# Minibinder variants against DsbD

The target was the thiol:disulfide interchange protein DsbD from Bacteroidales.

Target sequence: MKRLLILTAILTLMVGAANSQVLKPVKWQISFKKVSEGVYDIICKATIESGWHLYDTKLPENGPLPTTFNLDEDETKDIELVGEFKATTEAKTEKSEAFNMELKYFEGTVTFVQRVKLKKDKAKLVGYVEYMSCSGGQCIPPAEEEFEFELTK

Starting minibinder: EPEFKSWRDLRIRNNDFFYELVEENELSDEKARDLFTQMIKAFRYLLAGQITYKEYLEIMERLAAEQ

All structures and binding outcomes here were computer predictions rather than measurements.

## The central contacts and the target's P60–P66 loop

The first mutant, carrying binder swaps F18L and I40N, was predicted to associate with the target less readily than the starting design. On helix 1, F18 had rested against target P141, while I40 on helix 2 had nestled among target L65, F99 and M132. The mutant could not be placed reliably. A polar amide probably suited that greasy cluster poorly, although neither swap was tested alone.

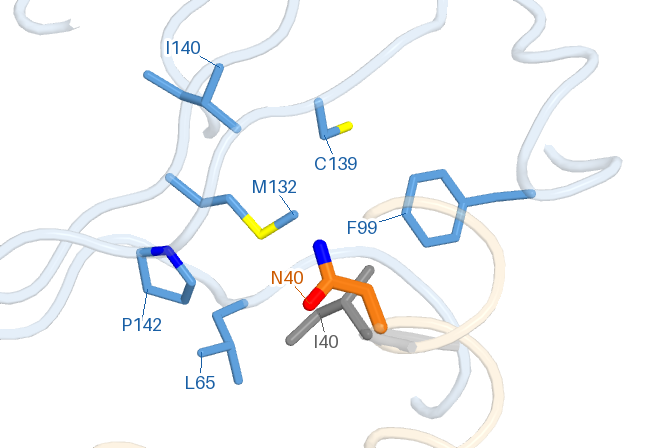
I40N laid onto the earlier pose, with the old side chain gray, the new one orange and target residues, including L65, F99 and M132, blue. The close-ups each come from a single predicted structure, whose polar contacts are dashed; only those that persist from model to model count as bonds in the text.

The binder with D34N and R44Q, both on helix 2, was expected to bind less avidly than the best design so far. D34 had only grazed target Q138, but R44 had hydrogen-bonded to the backbone of target P60, E61 and G63 and lain along N62 through L65. No dependable pose emerged. Glutamine plausibly lacked the reach and hydrogen-bond donors to replace arginine, though D34N may have contributed.

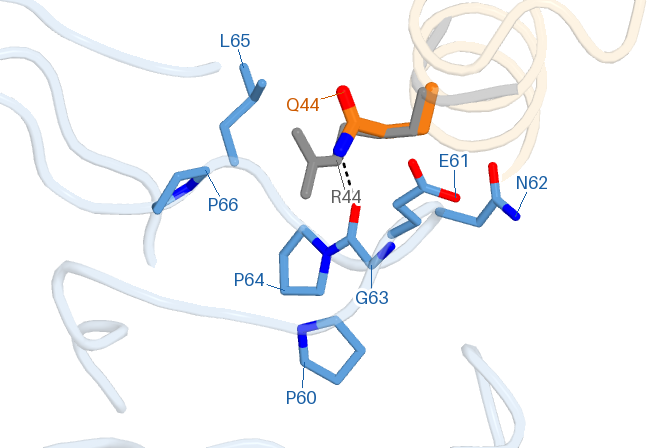
R44Q beside the target loop from P60 to P66.

## The binder's connecting loop and contacts near target F99 and P142

S28N produced predicted binding equivalent to that of the best design so far and was not kept. This position lay in the loop between binder helices 1 and 2, where neither serine nor asparagine made lasting contact with the target.

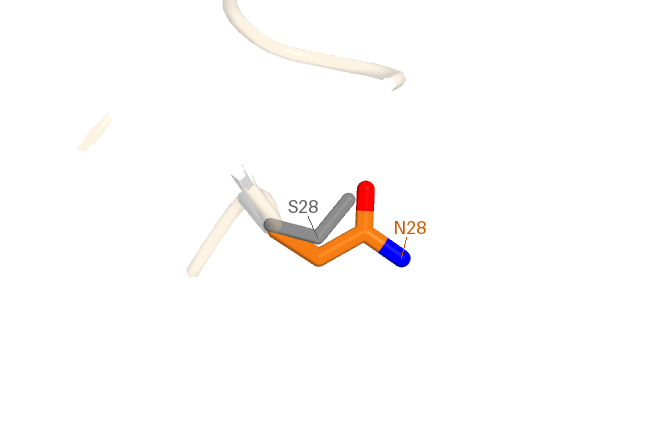
S28N, with the old binder laid onto the new pose and no target residue near enough to draw.

K41L, on helix 2, left the modelled complex about as stable as before and was set aside. Leucine still leaned on target F99 but lost lysine's hydrogen bond to the target A98 backbone. As the pose shifted, binder R33 gained packing and a backbone hydrogen bond at target G137, while binder R44 left target N62. These changes may have cancelled out.

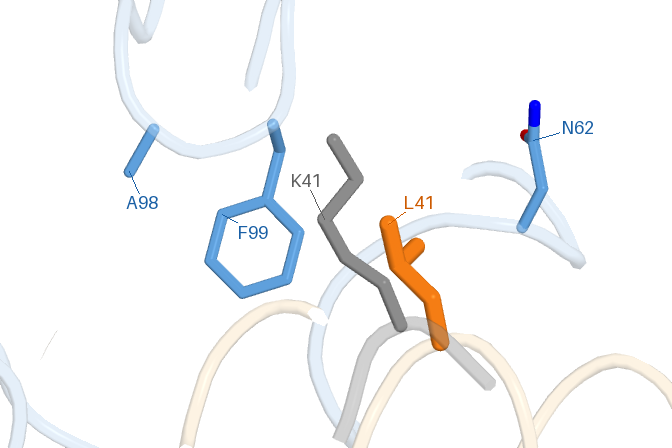
K41L near target N62, A98 and F99.

The N15M mutant was predicted to associate less readily than the best design so far. From helix 1, N15 had touched target P141 and hydrogen-bonded to the backbone of P142. Methionine's side chain could not donate that bond, which may explain why no convincing bound arrangement was found.

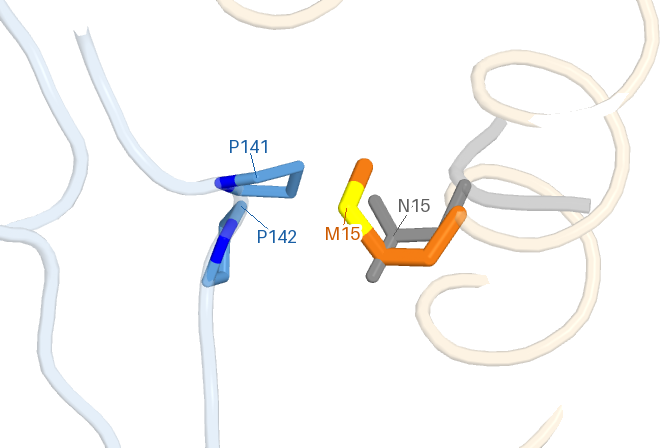
N15M beside target P141 and P142.

With V22Q and T37L, the binder was expected to bind about as avidly as the best design so far, and the pair was not adopted. Position 22 on helix 1 had no consistent target partner before or after. On helix 2, L37 retained threonine's contacts with target A98 and F99 but gave up its hydrogen bond to the C139 backbone. The pose moved, and binder R33, F36 and R44 lost their packing against target Q138, I140 and N62, respectively.

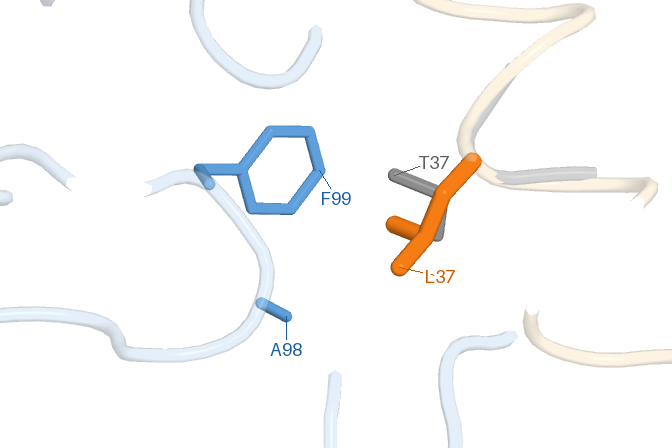
T37L near target A98 and F99, with the old binder laid onto the new pose.

S28E gave computed binding equivalent to that of the best design so far and was not retained. The pose shifted, but glutamate, like serine and asparagine, found no regular partner on the target. This binder loop position appeared tolerant of polar replacements.

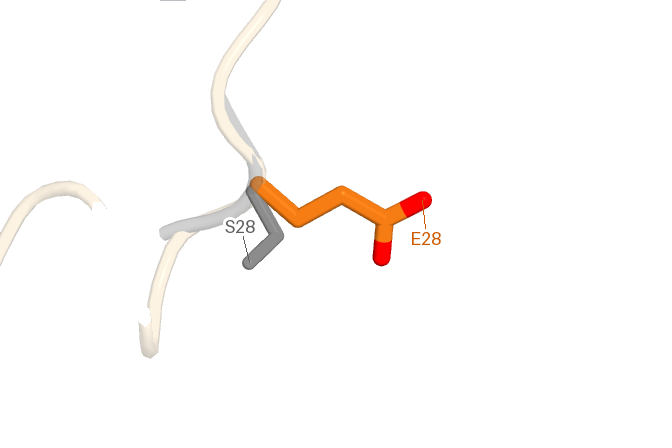
S28E, with the old binder overlaid on the new pose and no target residue within drawing range.

## The target-facing side of helix 2

Together, I40N and Y45A destabilized the predicted complex relative to the best design so far. The swaps removed the isoleucine that had met target L65, F99 and M132 and the tyrosine that had met target N62, and the mutant's placement was uncertain. Both mutants containing I40N had now fared worse, suggesting a need for a hydrophobic residue there without isolating the effect.

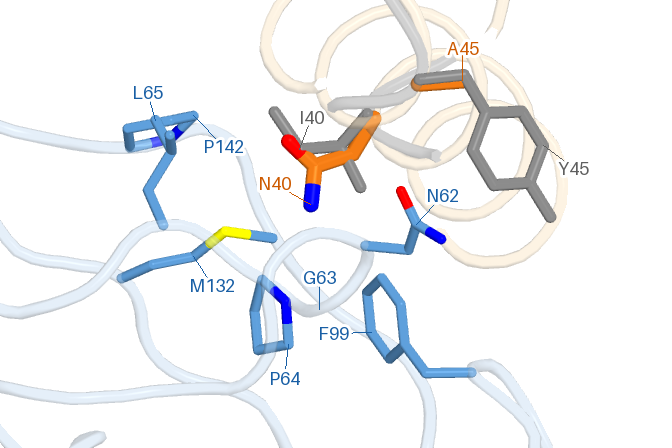
I40N and Y45A laid onto the earlier pose, near target N62, L65, F99 and M132.

The mutant with T37L alone was predicted to associate more readily and became the best design so far. Its contacts changed just as they had alongside V22Q: the pose shifted, target A98 and F99 stayed engaged, and the C139 hydrogen bond and the same packing elsewhere were lost. Leucine's larger nonpolar surface may have fitted alanine and phenylalanine better. The contacts did not explain why no gain had appeared with V22Q present.

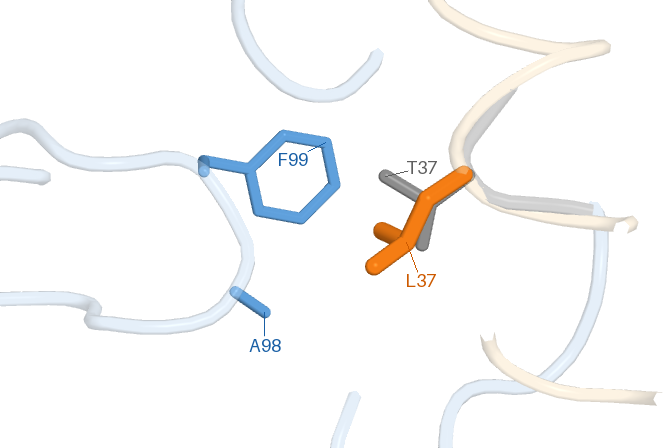
T37L against target A98 and F99, with the old binder overlaid on the new pose.

## Helix 1 and the target's N-terminal segment

Adding D9Y to the T37L design gave a binder expected to bind far less avidly. Binder D9 had only brushed target M14, and the tyrosine mutant had no trustworthy pose. So faint a contact did not account for so large a loss.

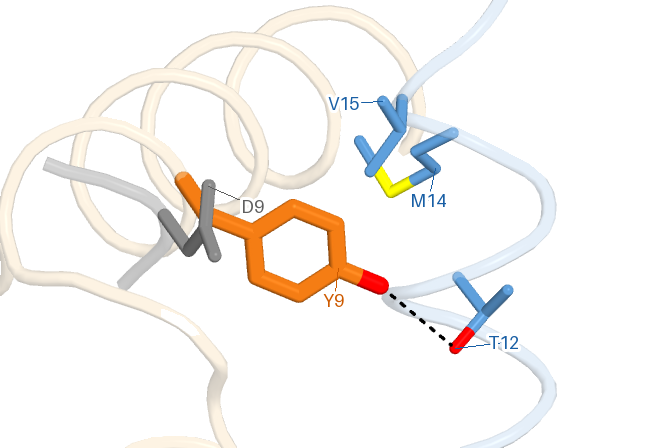
D9Y near target T12, M14 and V15.

R13W with D16I produced looser predicted binding than the best design so far. Binder R13 had lain against target I10 and M14, whereas tryptophan merely skimmed target I6. Binder I16 kept aspartate's contact with target L13 and added A9 and I10. The loss at position 13 may have outweighed that extra packing, but the two effects were not separated.

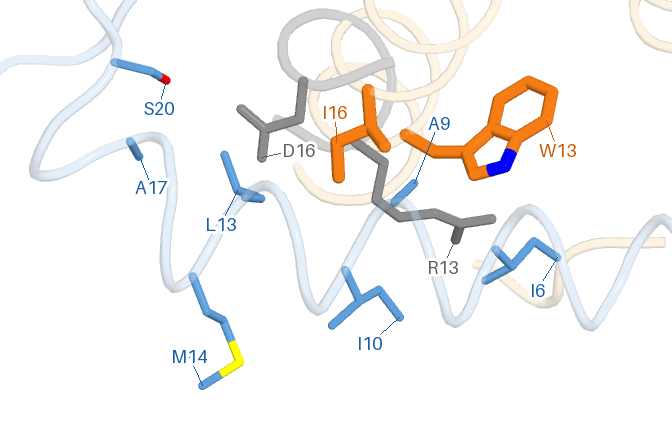
R13W and D16I near target I6, A9, I10, L13 and M14.

## The end of helix 2, facing target L65 and E61

F43E greatly destabilized the modelled complex compared with the best design so far. The binder's phenylalanine had covered target L65, and the mutant could not be positioned with confidence. Pressing a carboxylate against leucine probably cost both hydrophobic packing and favorable contact with water.

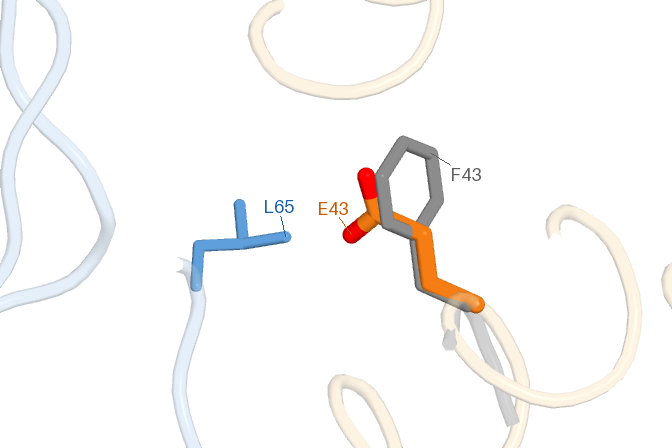
F43E laid onto the earlier pose beside target L65.

The A48K mutant was predicted to associate far less readily, so the T37L design again stayed in place. Binder A48 had made only glancing contact with target E61. Although lysine might have paired with that glutamate, no reliable pose supported the idea. Crowding by the longer side chain was one possible reason.

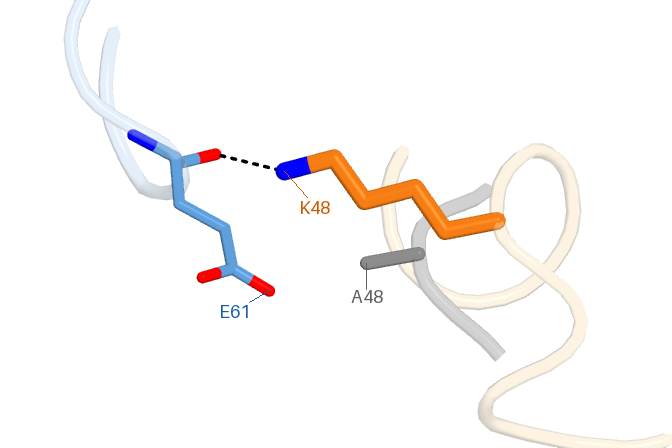
A48K beside target E61.

## Around target G137–E144 and N62

The binder with R33N and Y45A, both on helix 2, was expected to bind far more avidly and became the best design so far. Where R33 had rested on target G137, N33 hydrogen-bonded to the backbone of G137 and C139 and lay against Q138. A45 gave up tyrosine's contact with target N62. In the shifted pose, binder F36 regained target I140, and binder K41 picked up packing on target F99 and a hydrogen bond to the A98 backbone.

A short amide able to donate and accept hydrogen bonds seemed well matched to this exposed loop backbone. Removing the tyrosine might also have let the helix settle, so the credit belonged to the pair.

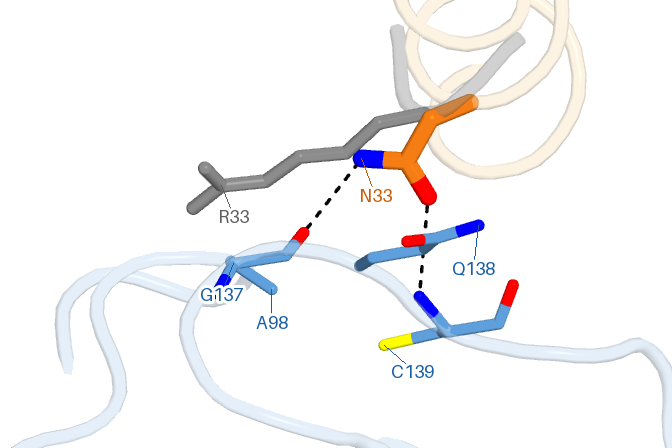
R33N among target A98, G137, Q138 and C139.

N14M, on helix 1, produced tighter computed binding than the best design so far and was carried forward. Asparagine had made no persistent target contact, whereas methionine reached target P142 as the pose adjusted. Its flexible, nonpolar side chain probably extended the hydrophobic contact around the proline ring.

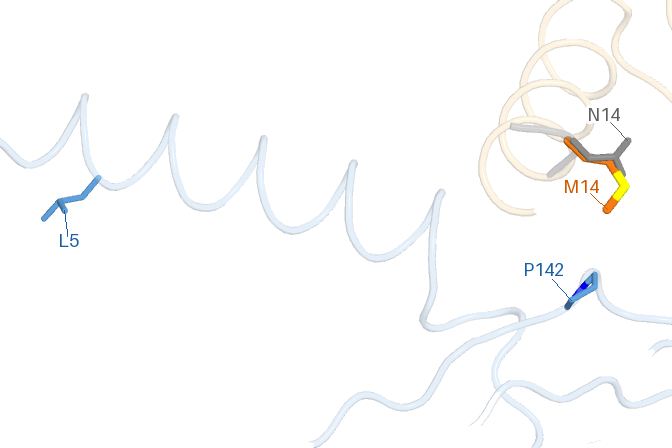
N14M near target L5 and P142.

R11Y with F36I severely destabilized the predicted complex and was not kept. On helix 1, R11 had formed salt bridges with target E130 and E144 while touching L65 and P142. On helix 2, F36 had spanned target M132 and C139 through P142. No credible pose remained. Tyrosine lacked the positive charge and isoleucine the broad ring, so either swap or both could have been responsible.

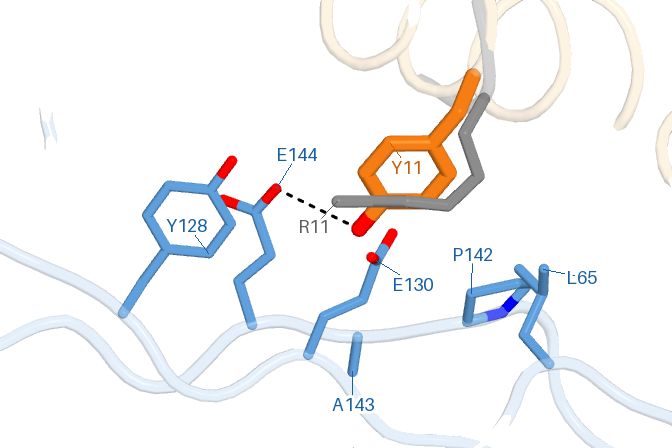
R11Y among target L65, Y128, E130, P142 and E144.

## The whole interface

The best design overall carried N14M, R33N, T37L and Y45A. Its predicted binding was far better than that of the start, and its interface was modelled with confidence.

Final minibinder: EPEFKSWRDLRIRMNDFFYELVEENELSDEKANDLFLQMIKAFRALLAGQITYKEYLEIMERLAAEQ

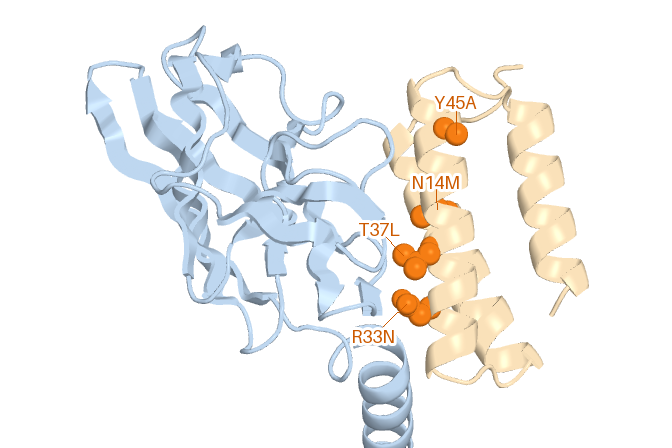
The final complex, with the target pale blue, the binder pale orange and side chains that differ from the start as orange spheres.

The predictions favored a hydrophobic center, with binder F36, L37, I40 and F43 covering target L65, A98, F99, M132 and C139 through P142. From helix 1, binder F18 and Y19 met target P141, and methionine at binder position 14 added contact with target P142.

Around that center, the favored design used polar side chains to grip the target's loop backbone: binder N15 at target P142, N33 at target G137 and C139, and R44 along target P60 to P64. The benefit of N33 was seen only together with alanine at binder position 45. Positive charge faced the target's acidic strands, with binder R8 pairing with E144 and E146, and binder R11 with E130 and E144.

Single swaps in the binder argued against methionine at 15 and, more strongly, tyrosine at 9, glutamate at 43 and lysine at 48. Paired swaps suggested, less certainly, preserving R11, F36, I40 and R44 and avoiding R13W with D16I. Binder position 28 accepted both polar replacements and position 41 accepted leucine with little predicted effect.